Researcher: What surface of the target, an EndoIII-related endonuclease from Bacillota, does this nanobody cover?

The target sequence is: MVLSNAFSKDAIAVDTHVFRVSNRIGLADSKDVLTTEKQLMEIIPKNLWSISHHLLIYHGRNLCTARKPKCDKCPVKEFCLYFKGRKI

The starting nanobody is: EVQLVESGGGLVQPGGSLRLSCAASDYTFRILVAGWYRQAPGKGREFVAAIIVGIFTYYADSVKGRFTISRDNSKNTVYLQMNSLRAEDTAVYYCAAGLGPRDPYTYWGQGTQVTVSS

Backbone model:
């Protein structure tokens, strides 16, 4: 696993976890990685890109998984567009 | 139509505390990102703190450990708890908020004065 420090200098690296989590919550609204990266970089202050990348990856690995996300334990479920939409 | 209203500013002694509030006028307005910025006389506006989706909090180095940003979703209100205030914290504090990734920090309040003085 590449550490977040290597990705923080120039951009927010958007892997499959960052992509899924950011678009599910609504921090991004895009179907492609490059647009997702741009949107995240505009909303998150540059000096915090590294820690935000790290947190999004760990969230995607441990709670907001691709299959059977643990939304009942998710601390941001009340903000999350995915969670709100799935309950209809 | 969203309007942001700041409150809680004032005059305080060094070492004191203040709590700023930022309330959105439209109850249906889903604040995705919110932040506090400040501007001292003769200086540019500088970042203080941000909260994204109610969980990711970010602070300028100058305020880390002294200020805490938080959010009450039931009141659609964002707070800035300011402890251990110093003269250098004297500024007009602005709340800013955005609804989504395409237009972060689109809405701004009118500002509230914080003065730290003996």
């Amino acid at each position: 696993m590449v550490l977040s420090n290597a990705f923080s200098k120039d951009a927010i690296a958007v892997d499959t976890h960052v992509f899924r989590v950011s678009n599910r919550i609504g921090l991004a609204d895009s179907k492609d990685v490059l647009t997702t990266e741009k949107q995240l970089m505009e909303i998150i202050p540059k000096n915090l890109w590294s820690i935000s990348h790290h947190l999004l990856i760990y969230h995607g690995r441990n709670l907001c998984t691709a299959r059977k996300p643990k939304c009942d334990k998710c601390p941001v479920k009340e903000f999350c567009l995915y969670f709100k939409g799935r309950k209809i | 139509e969203v309007q942001l209203v700041e409150s809680g500013g004032g005059l305080v002694q060094p070492g004191g505390s203040l709590r700023l509030s930022c309330a959105a006028s439209d109850y249906t307005f889903r604040i995705l990102v919110a932040g506090w910025y400040r501007q001292a006389p003769g200086k540019g506006r500088e970042f203080v703190a941000a909260i994204i989706v109610g969980i990711f909090t970010y602070y300028a180095d100058s305020v880390k450990g002294r200020f805490t940003i938080s959010r009450d979703n039931s009141k659609n209100t964002v707070y800035l708890q300011m402890n251990s205030l110093r003269a250098e914290d004297t500024a007009v504090y602005y709340c800013a908020a955005g609804l989504g990734p395409r237009d972060p920090y689109t809405y701004w309040g009118q500002g509230t004065q914080v003065t730290v003085s003996s």

Modeller: It covers a largely hydrophobic patch of helices and loops, including the target's L27, I43, L55, V76 and F79, with acidic D29 and E42 alongside. Every structure and binding effect here is a computed prediction, not a measurement. Numbering runs sequentially along each chain, without an antibody scheme, and each step is compared with the incumbent, the best design so far.

Researcher: The first substitution is G54->N in CDR2, where the glycine only grazes the target's F79. What happens?

Modeller: It performs about level with the start in silico and is not kept. The asparagine hydrogen-bonds to the target's P75 backbone and rests against F79, while the binder's I52 and Y105 gain contact with the target's I43. These additions bring no evident advantage, and the contacts don't say why.

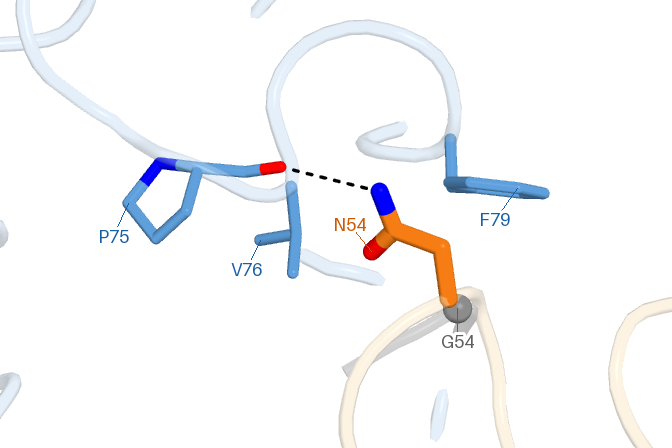
G54->N near the target's P75, V76 and F79, with the old side chain gray, the new one orange and target residues blue. Throughout, dashed lines are the polar contacts of just the one model drawn; the text goes by what most predictions agree on, which may be fewer bonds.

Researcher: Next door, the binder's I55 lies against the target's V76. What about I55->G?

Modeller: The variant underperforms in silico, with no reliable placement on the target. Glycine probably gives up useful hydrophobic contact and loosens the loop.

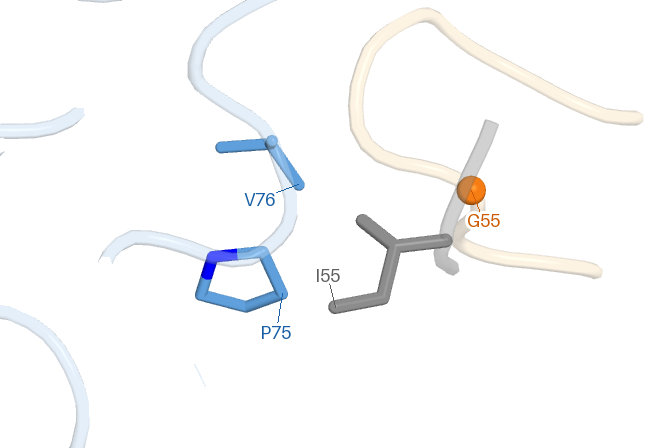
I55->G beside the target's P75 and V76.

Researcher: L32 in CDR1 touches the target's L27 and I43. How does L32->G fare?

Modeller: It underperforms the incumbent in silico, and its docking is uncertain. Removing the leucine likely leaves a gap against these nonpolar side chains.

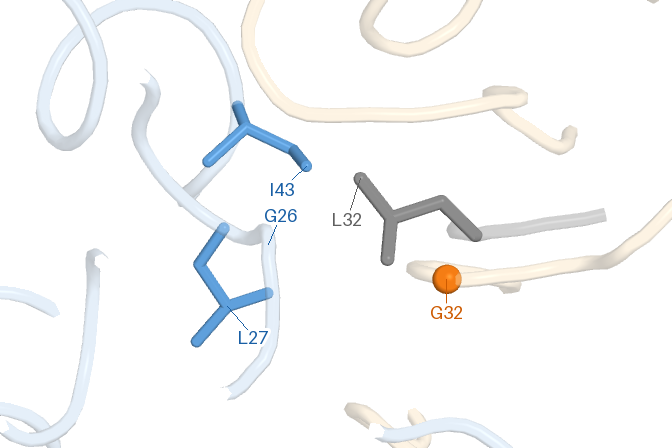
L32->G with the target's G26, L27 and I43.

Researcher: And I31->D, where the CDR1 isoleucine just brushes the target's F79?

Modeller: In silico it underperforms, without a dependable binding mode. So slight a contact explains little, though the isoleucine may support the loop in a way a charged residue cannot.

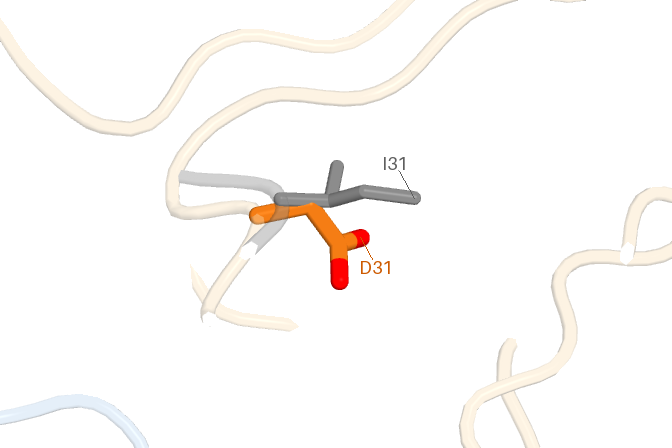
I31->D, with no target residue close enough to be drawn.

Researcher: In CDR3, P101 sits against the target's L27, A28, D29 and Q39. What does P101->Y do?

Modeller: It outperforms the start in silico and becomes the incumbent. The tyrosine contacts the target's G26, A28 and D29, and forms a backbone-to-backbone hydrogen bond with G26. Proline lacks an amide hydrogen and restricts the chain, so replacing it may help this pairing as much as the new ring does.

The binder also shifts. Its A50 reaches the target's L48, while its L32 and V33 leave the target's I43 and its I52 leaves I44.

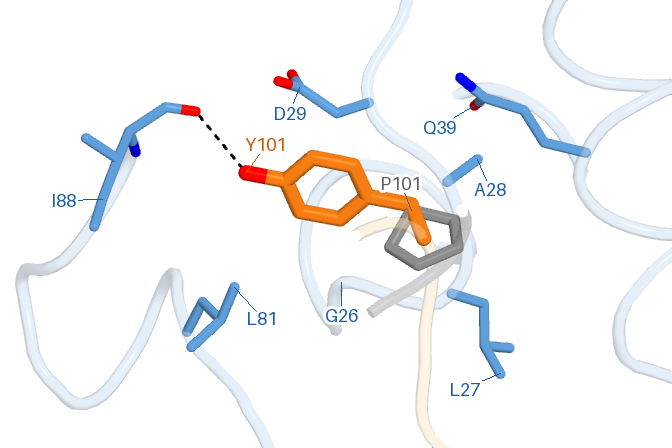
P101->Y among the target's G26, L27, A28, D29 and Q39.

Researcher: In that arrangement, V33 of CDR1 meets the target's I44. What comes of V33->A?

Modeller: It underperforms by a wide margin in silico, and no trustworthy complex emerges. Alanine is probably too short to fill the hydrophobic space valine occupies.

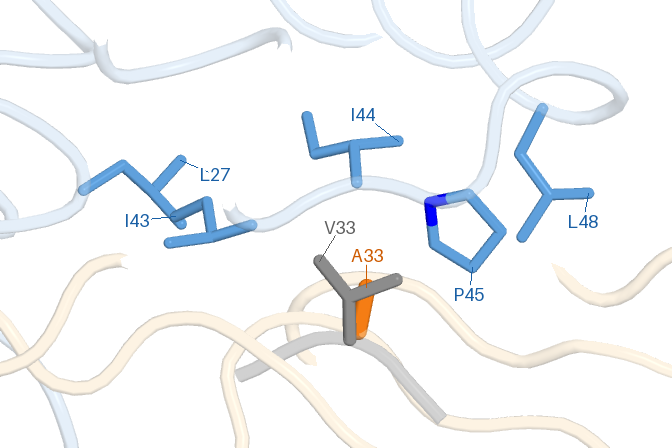
V33->A laid onto the earlier design's pose, near the target's I43, I44 and P45.

Researcher: G98 in CDR3 makes only glancing contact with the target's I43. How about G98->P?

Modeller: This substitution underperforms badly in silico, leaving the binder's position unresolved. Proline may forbid a backbone shape that CDR3 needs.

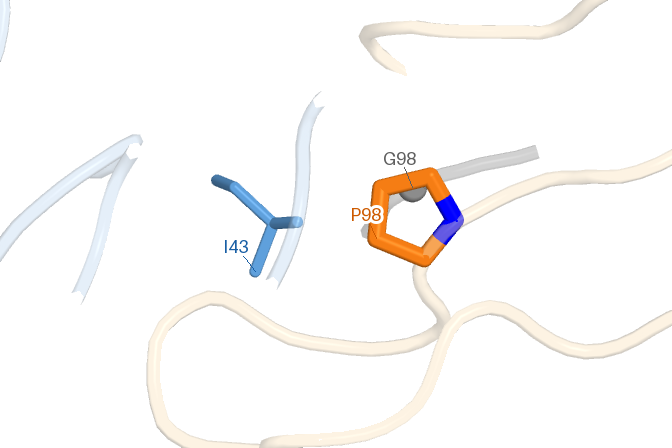
G98->P next to the target's I43.

Researcher: The binder's I52, in CDR2, lightly touches the target's S52 and L55. What follows from I52->T?

Modeller: The design underperforms severely in silico and has no convincing fit. Those light contacts hardly account for it. Threonine keeps the branching but is smaller and polar, so nonpolar bulk may be what holds this part of CDR2 in place.

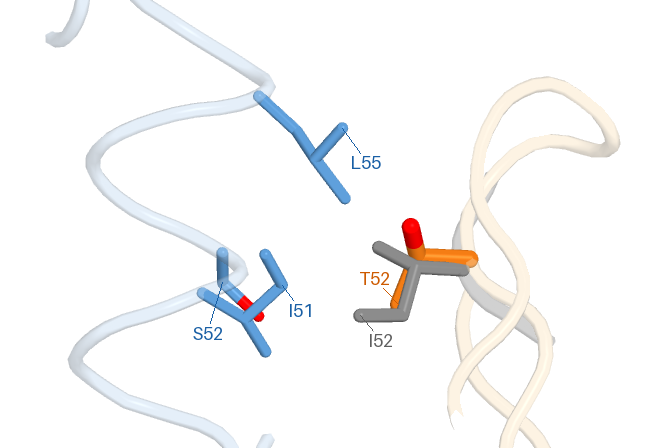
I52->T laid onto the earlier design's pose, by the target's I51, S52 and L55.

Researcher: G100 in CDR3 skims the target's G26, L27 and I43. What is the result of G100->L?

Modeller: It underperforms in silico, and the prediction cannot settle on a placement. A side chain here may crowd the target or disturb a turn that suits glycine.

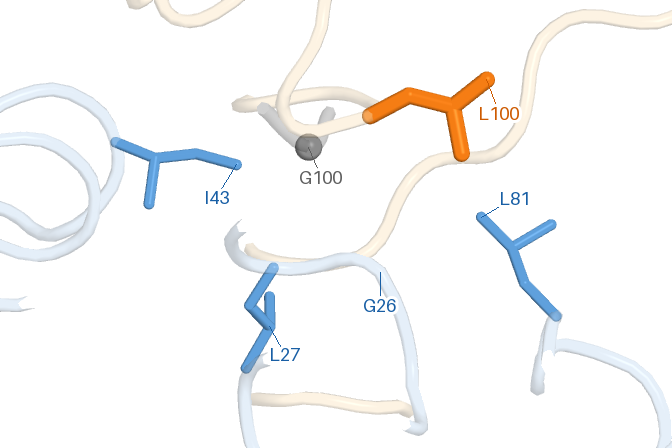
G100->L facing the target's G26, L27 and I43.

Researcher: V53 of CDR2 nestles among the target's I25, L27 and V76. How does V53->K compare?

Modeller: Lysine underperforms valine in silico, with the docking left in doubt. A long, charged side chain is presumably a poor match for this hydrophobic hollow.

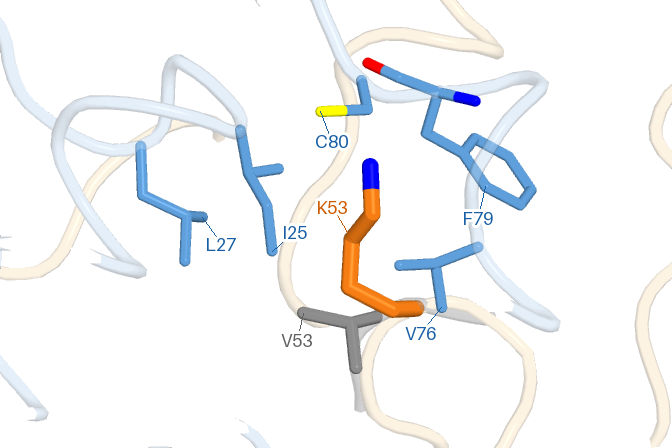
V53->K laid onto the earlier design's pose, amid the target's I25, L27 and V76.

Researcher: R30 in CDR1 hydrogen-bonds to the target's F79 backbone and lies along F79 and L81. What about R30->W?

Modeller: Tryptophan underperforms heavily in silico and yields no credible binding mode. Its rigid ring probably cannot copy arginine's combination of a flexible nonpolar stem and a hydrogen-bonding tip.

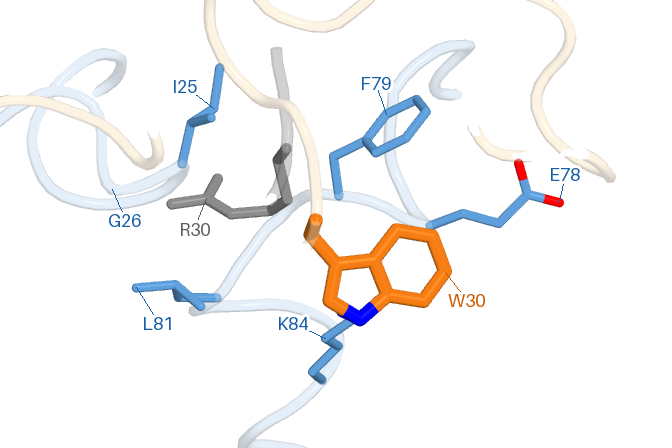
R30->W near the target's E78, F79 and L81.

Researcher: And R30->G, at that same arginine against the target's F79 and L81?

Modeller: It too underperforms greatly in silico, again without a secure placement. Since both a bulky replacement and a minimal one suffer, arginine's particular reach and chemistry seem to matter.

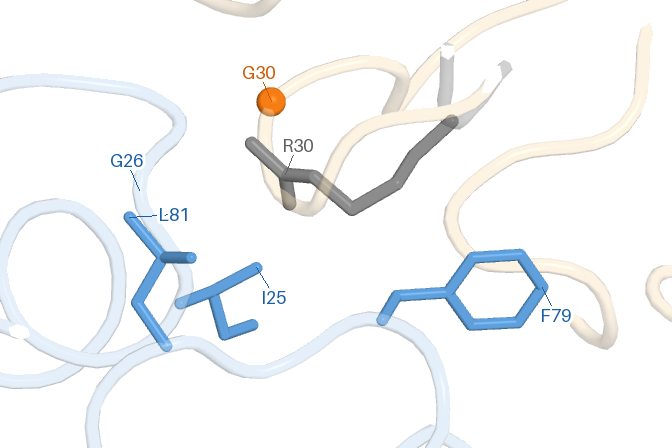
R30->G laid onto the earlier design's pose, near the target's F79 and L81.

Researcher: The binder's Y58, in CDR2, leans on the target's L48. What does Y58->R give?

Modeller: A design that underperforms in silico and cannot be positioned with confidence. An aromatic face likely covers this nonpolar helix surface better than a charged group does.

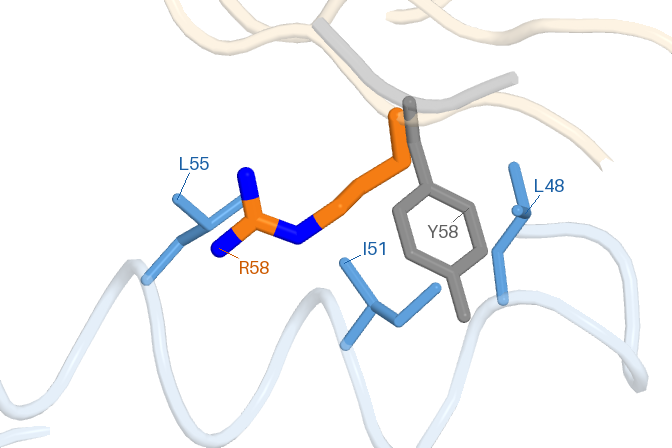
Y58->R alongside the target's L48, I51 and L55.

Researcher: D103 in CDR3 has only marginal contact with the target's I43. How does D103->N turn out?

Modeller: It outperforms the incumbent by a large margin in silico and replaces it. The asparagine itself still only grazes I43, but the binder's Y101 gains a backbone hydrogen bond with the target's L27. The binder's T106 also pairs backbone to backbone with the target's E42 and meets P45. Removing a negative charge near a surface bearing D29 and E42 plausibly lets the whole loop settle closer.

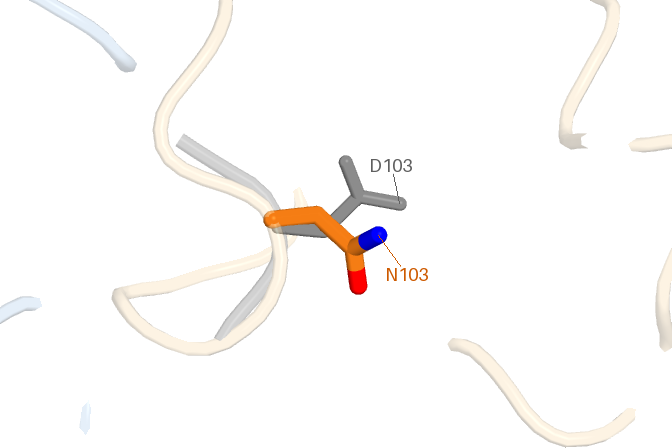
D103->N, with no target residue near enough to be shown.

Researcher: The binder's V53 now touches the target's L27 and V76. What happens with V53->A?

Modeller: In silico it underperforms the new incumbent by far. Alanine keeps the target's V76 but loses L27. In CDR3, Y101 loses its hydrogen bond to the target's L27, P104 leaves E42 and T106 leaves P45. Taken with the lysine result, this suggests the hollow needs a nonpolar side chain of about valine's size, which may also steady the wider interface.

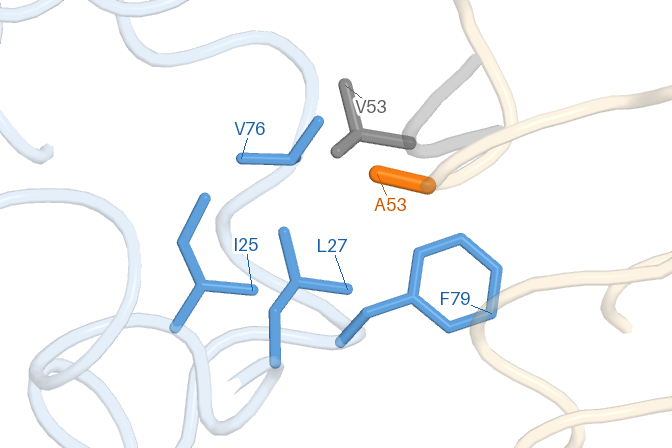
V53->A with the target's I25, L27, V76 and F79.

Researcher: The binder's I55 currently rests on the target's P75 and V76. What about I55->V?

Modeller: Valine outperforms isoleucine in silico, and this design takes over as incumbent. It touches the same residues, so the contacts don't explain the gain. Given that glycine did worse, a compact branched side chain may supply enough hydrophobic surface while fitting more easily.

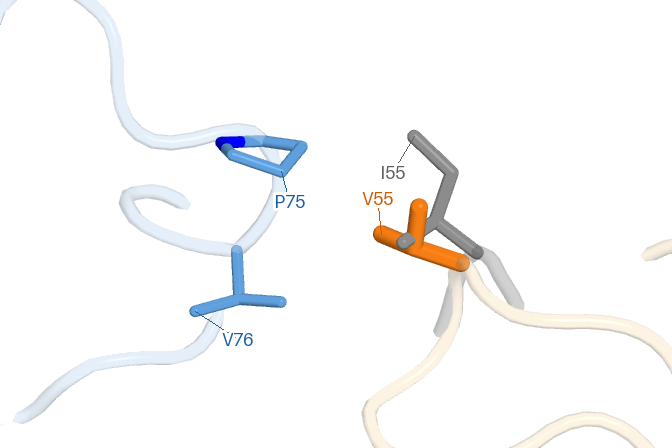
I55->V against the target's P75 and V76.

Researcher: F56 in CDR2 spans the target's L55, P75 and V76. How does F56->L do?

Modeller: It underperforms sharply in silico. Of those target residues, leucine retains only L55. The binder's I52 gains the target's S52, but its framework K75 loses the target's E78 and F79. The broad aromatic ring appears necessary to bridge the helix and the neighbouring loop.

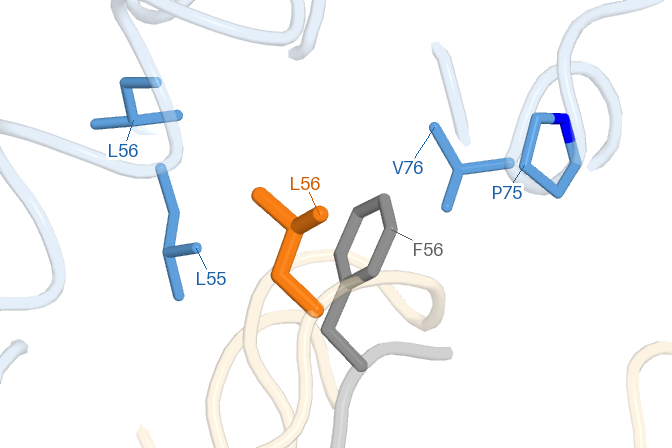
F56->L by the target's L55, P75 and V76.

Researcher: The binder's G100 still skims the target's G26, L27 and I43. What does G100->S bring?

Modeller: Serine underperforms in silico, so the incumbent stays. It grazes only the target's I43, and the binder's Y101 loses its backbone bond to the target's L27. In the framework, N73 gains the target's F79 while K75 loses E78 and F79. With leucine also doing worse, glycine's tiny size or backbone freedom is probably what lets CDR3 approach closely.

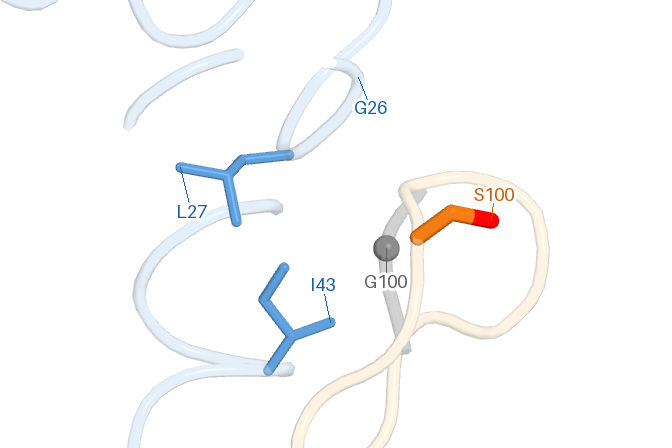
G100->S close to the target's G26, L27 and I43.

Researcher: Which design comes out best overall?

Modeller: The one carrying P101->Y, D103->N and I55->V. It far outperforms the start in silico, and its interface is predicted with confidence.

Its sequence is: EVQLVESGGGLVQPGGSLRLSCAASDYTFRILVAGWYRQAPGKGREFVAAIIVGVFTYYADSVKGRFTISRDNSKNTVYLQMNSLRAEDTAVYYCAAGLGYRNPYTYWGQGTQVTVSS

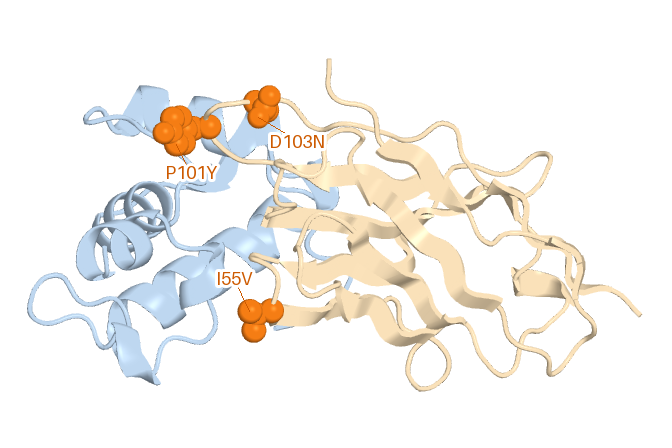
The whole final complex, with the target pale blue, the binder pale orange and side chains that differ from the start as orange spheres.

Researcher: So what does this target want from a binder?

Modeller: The predictions favor close hydrophobic coverage beside a backbone-paired CDR3. In CDR2, that means valine at 53 for the target's I25, L27 and V76, valine at 55 for P75 and V76, and phenylalanine at 56 reaching from those two to the target's L55. The binder's L32, V33, I52 and Y58 are preferred over the smaller or more polar replacements tried. So is its R30, although that arginine is not among the final design's contacts.

In CDR3, the predictions favor glycine at 98 and 100, tyrosine at 101 and neutral asparagine at 103, with backbone hydrogen bonds from Y101 to the target's G26 and L27 and from T106 to the target's E42. The framework adds contacts untested by substitution: Y37 with the target's N47, F47 with L48, and R71 and K75 with F79.

They disfavor stripping bulk from the main hydrophobic contacts, introducing charge at binder positions 31, 53 or 58, and crowding or stiffening CDR3 at its glycines. A residue with little direct contact can still matter greatly to predicted binding, while an extra hydrogen bond need not improve it.